The site on this target, a DUF7344 domain-containing protein from Halobacteriales, posed a problem of mixed chemistry. Its largely helical surface placed methionine, proline and histidine side chains among acidic and basic ones, so a binder had to cover nonpolar groups while accommodating nearby charges. All structures and binding changes described here were computed predictions, not experimental observations.

Target sequence: MKNGVADGRADDSRAVPSPRDSESEAPPLSEDNLFDALSSKRGRYVLLALRRADGPVEIDDLVETVASWETGKPIDLVSQDHRKRVLTSLRHSQLPKLAMMGLIEYDETTVERDSYAEQADPYLDIAAARDQNVDL

Starting design, a 92-residue minibinder: MRRRNRRRLRRLFREYREAFREMARWFRRFVRRGGAPSARKRRRFRRSFRDFLRRLREELRELADDPEEERIVERAQETIRREYDRVRREAR

A model of the two together, with the target as the first chain:
Amino acid sequence: MKNGVADGRADDSRAVPSPRDSESEAPPLSEDNLFDALSSKRGRYVLLALRRADGPVEIDDLVETVASWETGKPIDLVSQDHRKRVLTSLRHSQLPKLAMMGLIEYDETTVERDSYAEQADPYLDIAAARDQNVDL
Amino acid sequence: MRRRNRRRLRRLFREYREAFREMARWFRRFVRRGGAPSARKRRRFRRSFRDFLRRLREELRELADDPEEERIVERAQETIRREYDRVRREAR
């Protein structure tokens, strides 16, 4: 065994690159990716609805909130066709994207905020203040 | 008579195809901008697309009433399968 190794040189300063991830943690969400998430109105509505709920939300309830905000109508005036389109979009676009980014966690029935969600909060405050359909 | 249903099928196909393309573009941007998703997150992402493709096939099959419409569905499925394979490779 080669022990030229006895060089207790600071291997963290120059010799060894640090691991890309430690213990399965992903890097923080980049600002560009955060703004990409926020560029979607439906995505912003998902994040706002989850923050208002302060806990897990049933996907069907999330659909109703998003559809109501998108149309500016009470939920009983939102067409069933629009609700179905929102559900389909959430399951196959917004939720997978937001989960990939660490902003939400979800399963077949529920959605909730995840570890990076707080990064979006200051910008969501601004967006909500300017959106007349959002009722927080 | 049958013309209305074929337009409906083509519209549904175009919407789904665009959804797949948008997700592929999104994933490329996400990675380019520093995204480094775990293997678990990548697997979940791929599964969501498989489930989406399955639902699309079911919807298109339910709408097709005659052999010409079935041919439209087959072409749509093949096109979307190619888009899905692209997304799957990128999210590996």

From binder helix 1, M23, W26, F27 and F30 lay against a patch that included target K97, M100 and M101, while R29 and R33 paired with target D36. From helix 2, F45 and S48 met target P96, and F52 met target H92. Each variant was made from, and compared with, the best design so far, called the reference.

The variant E15→A + K41→V + D65→E was predicted to bind better. In helix 1, A15 grazed target T88, where the glutamate had made no stable contact. V41 in helix 2 rested on target M100, as the lysine had, and loop position 65 stayed off the interface. The binder shifted, bringing Y16 against target T88 and H92 and A19 against target H92, while W26 lost its hydrogen bond to target D36. The new packing may explain the gain, but no single change could be credited. This variant became the reference.

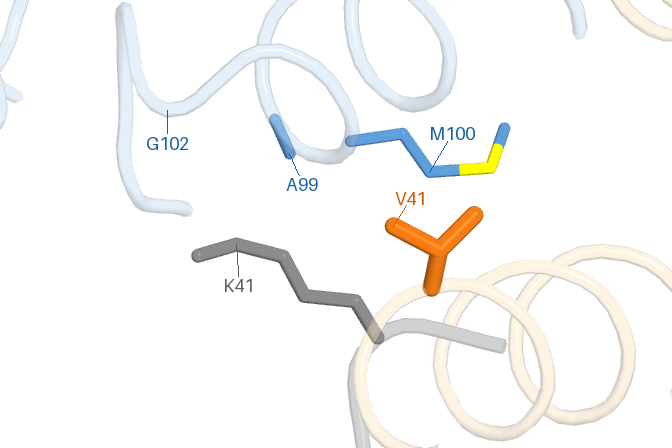
Binder K41→V near target A99, M100 and G102, with the old side chain gray, the new one orange and target residues blue. In every panel, a dashed line is a polar contact in that particular model; a bond that most other predictions lack is treated as absent in the text.

A15→G + E22→W + F52→Y was predicted to be strongly deleterious. In the reference, E22 in helix 1 hydrogen-bonded to target S93, A15 brushed target T88 and F52 lay on target H92. The variant could not be placed reliably, leaving a more flexible helix, a lost hydrogen bond and crowding as possible causes.

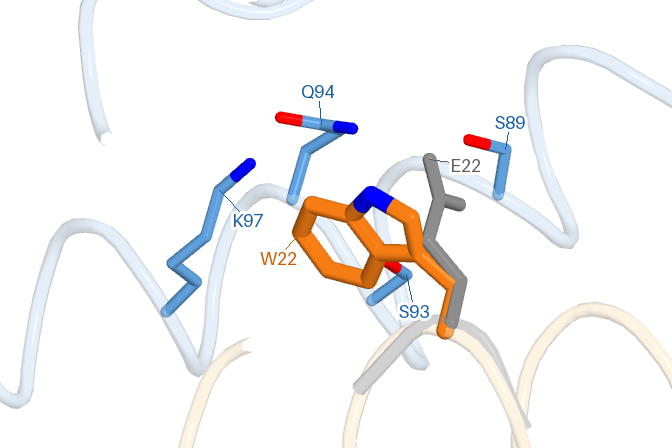
Binder E22→W, overlaid on the reference pose, near target S89, S93, Q94 and K97.

A19→S + M23→A + R55→K gave a far poorer predicted binder. A19 had touched target T88 and H92, M23 had covered target S93 and M100, and R55 in helix 2 had lain along target R91 and H92 while pairing with target E108. No dependable binding mode emerged, perhaps because helix 1 had lost nonpolar surface.

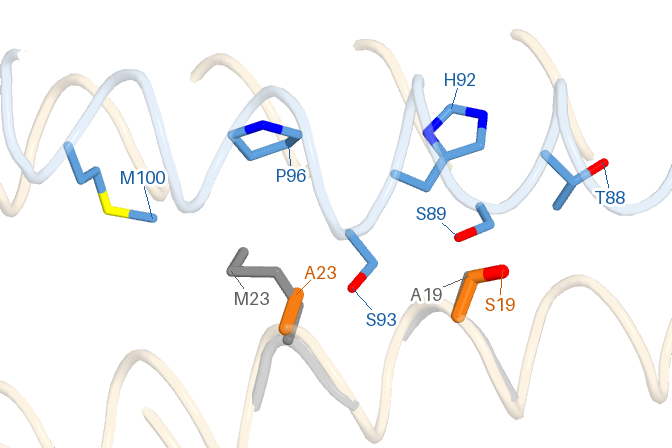
Binder A19→S + M23→A, overlaid on the reference pose, near target T88, H92, S93 and M100.

R11→S was predicted to be neutral. The arginine in helix 1 had only skimmed target D81, and the serine made no lasting contact, consistent with a peripheral position. The change was not kept.

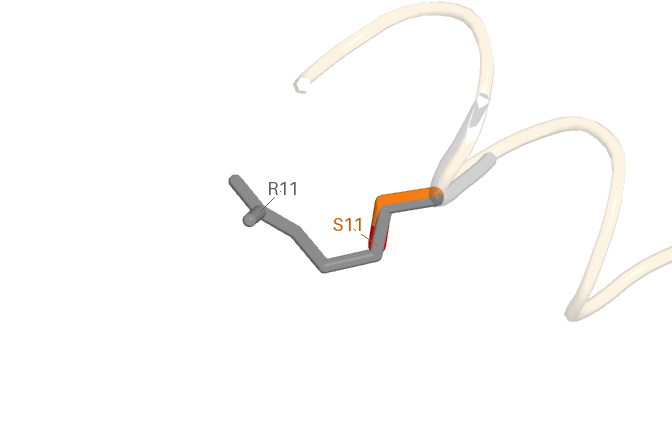
Binder R11→S, with the earlier binder overlaid on the new pose and no target residue close enough to draw.

On its own, F52→L was computed to be highly unfavorable. The phenylalanine in helix 2 had rested against target H92, which the leucine scarcely reached. The binder moved, separating Y16 from target T88 and M23 from target S93. A broad aromatic face probably suited the histidine ring better than a branched side chain and helped to set the pose.

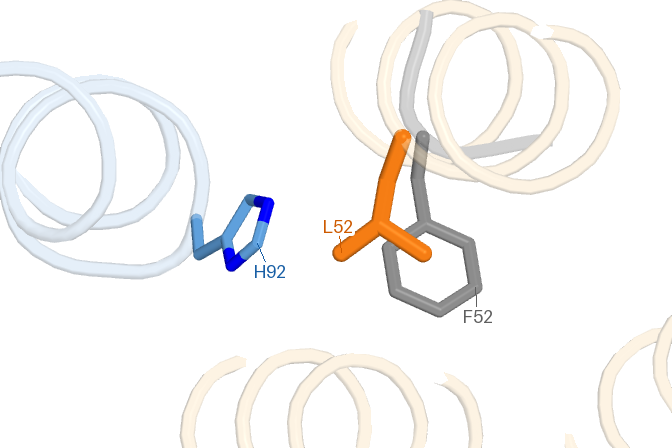
Binder F52→L beside target H92, with the earlier binder overlaid on the new pose.

With R44→A + F45→L + S48→Q, all in helix 2, the design was predicted to bind worse. A44 still touched target M100 but lacked the arginine's contact with target A99 and its salt bridge to target E105. L45 stayed on target M100, and Q48 stayed on target P96 while adding a hydrogen bond to the backbone of target H92. Elsewhere, V41 left target M100 and binder R54 lost its pairing with target E108, so the losses apparently outweighed the added hydrogen bonding.

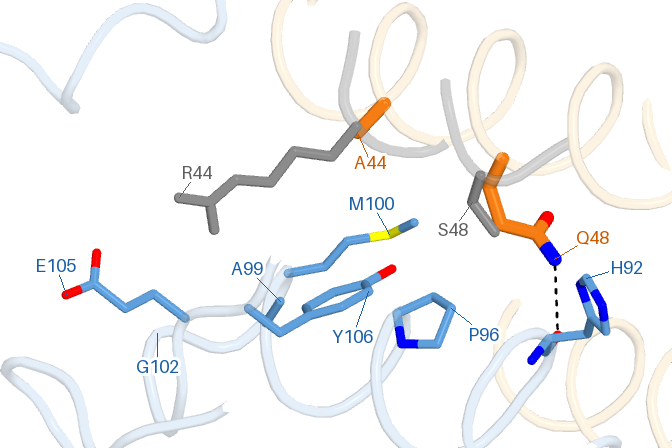
Binder R44→A + S48→Q near target H92, P96, A99, M100 and E105.

The single change D51→Y was predicted to be very harmful. The aspartate in helix 2 had sat near the like charge of target E108, so replacing it might have been expected to help, yet the variant found no reliable pose. The contacts did not explain this result.

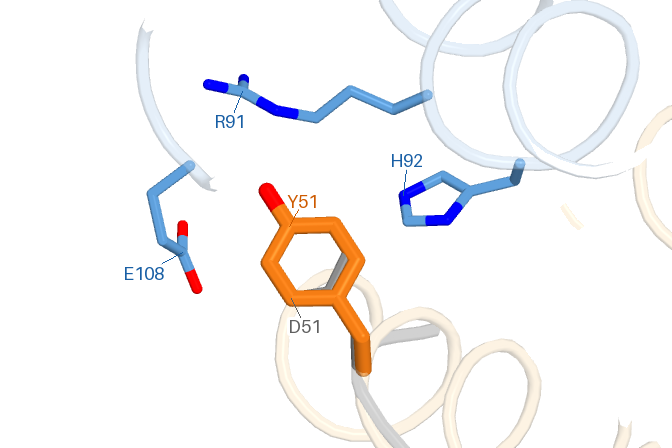
Binder D51→Y, overlaid on the reference pose, near target R91, H92 and E108.

Y16→L + D51→Q + F52→L was also predicted to bind far worse. It removed the aromatic rings that helices 1 and 2 had placed against target H92, along with the aspartate near target E108, and its placement was uncertain. F52→L may have been sufficient, given its effect alone.

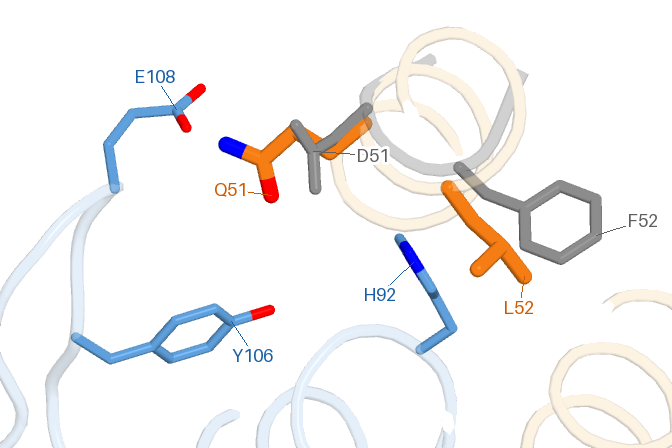
Binder D51→Q + F52→L, overlaid on the reference pose, near target H92, Y106 and E108.

In helix 1, A19→L + F30→L + R33→H was computed to be strongly unfavorable. L19 kept target H92 but lost target T88, whereas L30 kept target N33 and gained target M100 and M101. H33 preserved the hydrogen bond to target N33 but gave up the arginine's contact with target D32 and its salt bridge to target D36. These mixed gains and losses did not identify a cause.

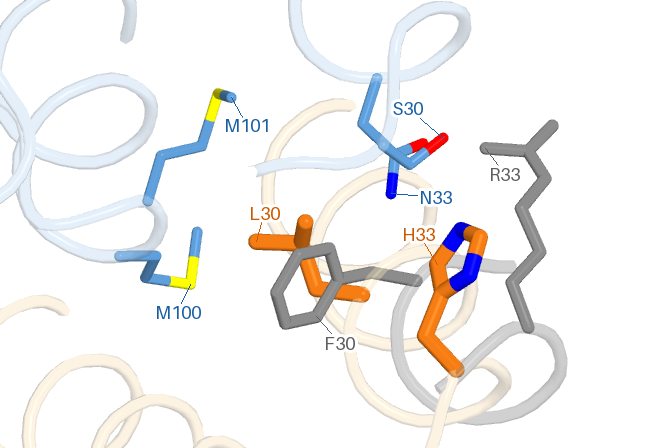
Binder F30→L + R33→H near target S30, N33, M100 and M101, with the earlier binder overlaid on the new pose.

M23→K + R29→W + D51→R produced a much poorer predicted binder. It put a charge where M23 had met target S93 and M100, removed the salt bridge from R29 to target D36, and reversed the charge near target E108. No trustworthy complex was obtained, although burying a lysine beside methionine was one plausible cost.

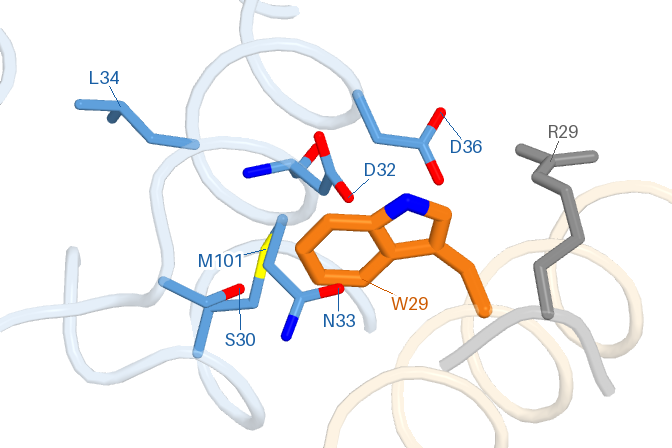
Binder R29→W, overlaid on the reference pose, near target D32, N33, D36 and M101.

A19→N + R33→N + S48→M was predicted to bind about as well as the reference and was not adopted. N19 retained target H92 but not T88, and M48 took the serine's place on target P96. N33 of the binder kept the arginine's contacts with target D32 and N33 but lost the salt bridge to target D36. That bridge thus seemed dispensable here, possibly because binder W26 regained its hydrogen bond to the same aspartate.

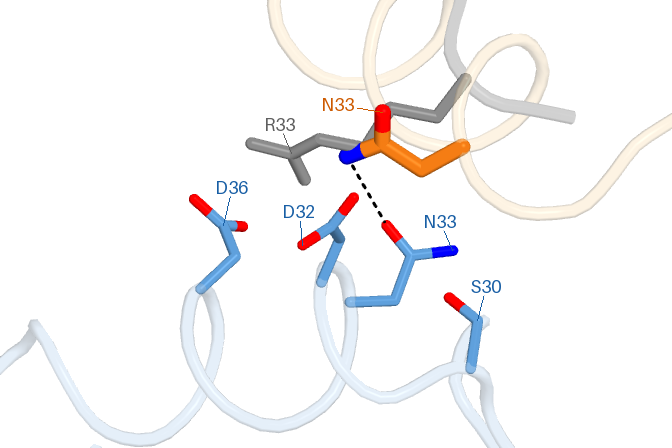
Binder R33→N near target S30, D32, N33 and D36.

The combination R11→G + F30→R + F52→Y was predicted to be severely deleterious. The original residues had met target D81 (marginally), N33 and H92, respectively, and the new contacts could not be assigned with confidence. Both variants containing Y52 had now fared badly, but the added hydroxyl was not tested apart from other changes.

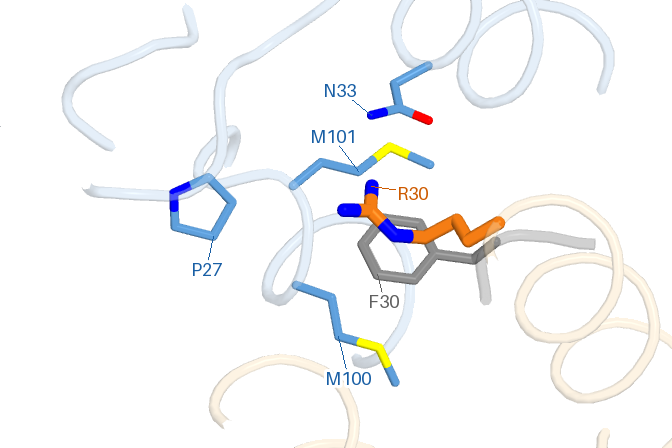
Binder F30→R near target P27, N33, M100 and M101.

R11→V + A15→N + R29→L, all in helix 1, was predicted to be harmless but brought no gain. V11 and L29 made no stable contacts, so the salt bridge from position 29 to target D36 disappeared. N15 lay against target R85 and T88, and binder E18 paired with target R85, which may have compensated. The reference was unchanged.

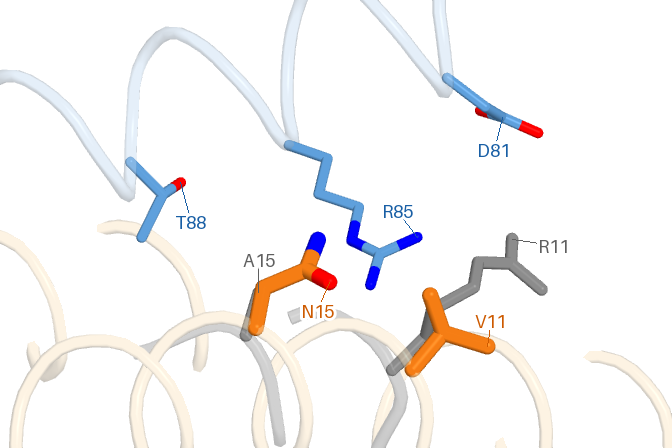
Binder R11→V + A15→N near target D81, R85 and T88.

W26→D + S48→G + R75→D was predicted to bind far worse. D26 in helix 1 paired with target K97 but sat near the like charge of target D36 and lost the tryptophan's cover of target M100 and M101. G48 in helix 2 left target P96, position 75 in helix 3 stayed out of contact, and the binder shifted. Repulsion and lost packing may both have contributed.

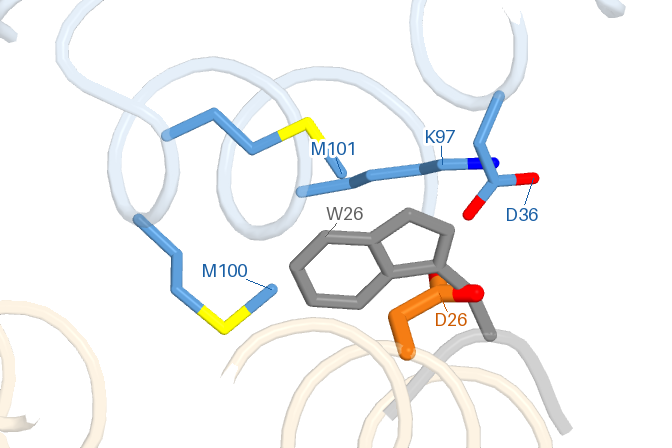
Binder W26→D near target D36, K97, M100 and M101.

The charge reversal R29→E was computed to be unfavorable. The salt bridge to target D36 was lost and the glutamate found no partner, although binder W26 gained a hydrogen bond to that aspartate. Since leucine had been tolerated in combination, the penalty may have reflected an acid facing an acidic region as well as the missing bridge.

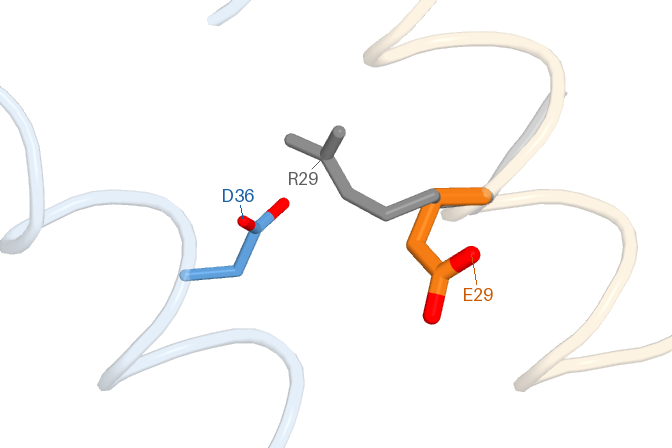
Binder R29→E near target D36.

R44→I was predicted to be beneficial and was carried into the reference. The isoleucine in helix 2 kept the arginine's packing against target A99 and M100 without the salt bridge to target E105. A compact hydrophobic side chain probably matched these nonpolar neighbors at a lower cost in desolvation. The alanine tried earlier had not reached target A99, suggesting that size also mattered, though it had come with other changes.

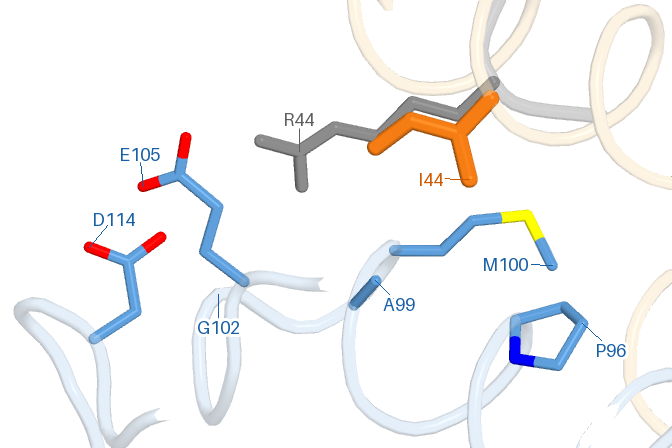
Binder R44→I near target A99, M100 and E105.

M23→F + W26→S + E78→R gave a better predicted binder and became the reference. In helix 1, F23 covered target P96, K97 and M100, where the methionine had met target S93 and M100. S26 touched only target K97, whereas the tryptophan had also reached target D36, M100 and M101. Position 78 in helix 3 remained out of contact. Binder F30 gained target M100 as I44 and F45 lost it. Enlarging one side chain while shrinking its neighbor a turn away may have improved the fit, but neither change was isolated.

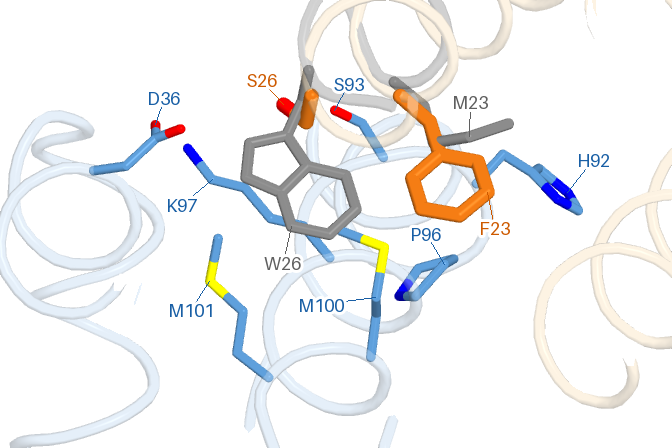
Binder M23→F + W26→S near target D36, P96, K97, M100 and M101.

This design was the best overall, had a confidently modelled interface and was predicted to bind far better than the start. It carried E15→A + M23→F + W26→S + K41→V + R44→I + D65→E + E78→R.

Final sequence: MRRRNRRRLRRLFRAYREAFREFARSFRRFVRRGGAPSARVRRIFRRSFRDFLRRLREELRELAEDPEEERIVERAQRTIRREYDRVRREAR

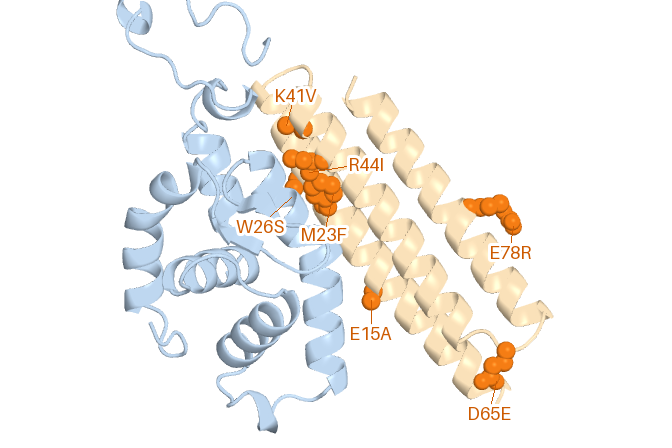
The final complex, with the target pale blue, the binder pale orange and side chains that differ from the start as orange spheres.

Taken together, the predictions favored nonpolar cover for the target surface around P96, A99, M100 and M101, supplied by binder F23, F27, F30, V41 and I44. Only I44 among these was supported by an isolated change, and position 26 could be small alongside F23. Around target H92, the predictions favored phenylalanine at binder position 52, accompanied by Y16 and A19. At the polar rim, binder E22 hydrogen-bonded to target S93 and Q94, binder R29 and R33 paired with target D36, R54 and R55 with target E108, and R40 with target D114, although either arginine facing target D36 could be replaced in some combinations.

The predictions argued most directly against leucine at binder position 52, tyrosine in place of D51 and glutamate at position 29. With less certainty, because other changes accompanied them, they also disfavored alanine or lysine at 23, aspartate at 26, leucine or arginine at 30 and tyrosine at 52.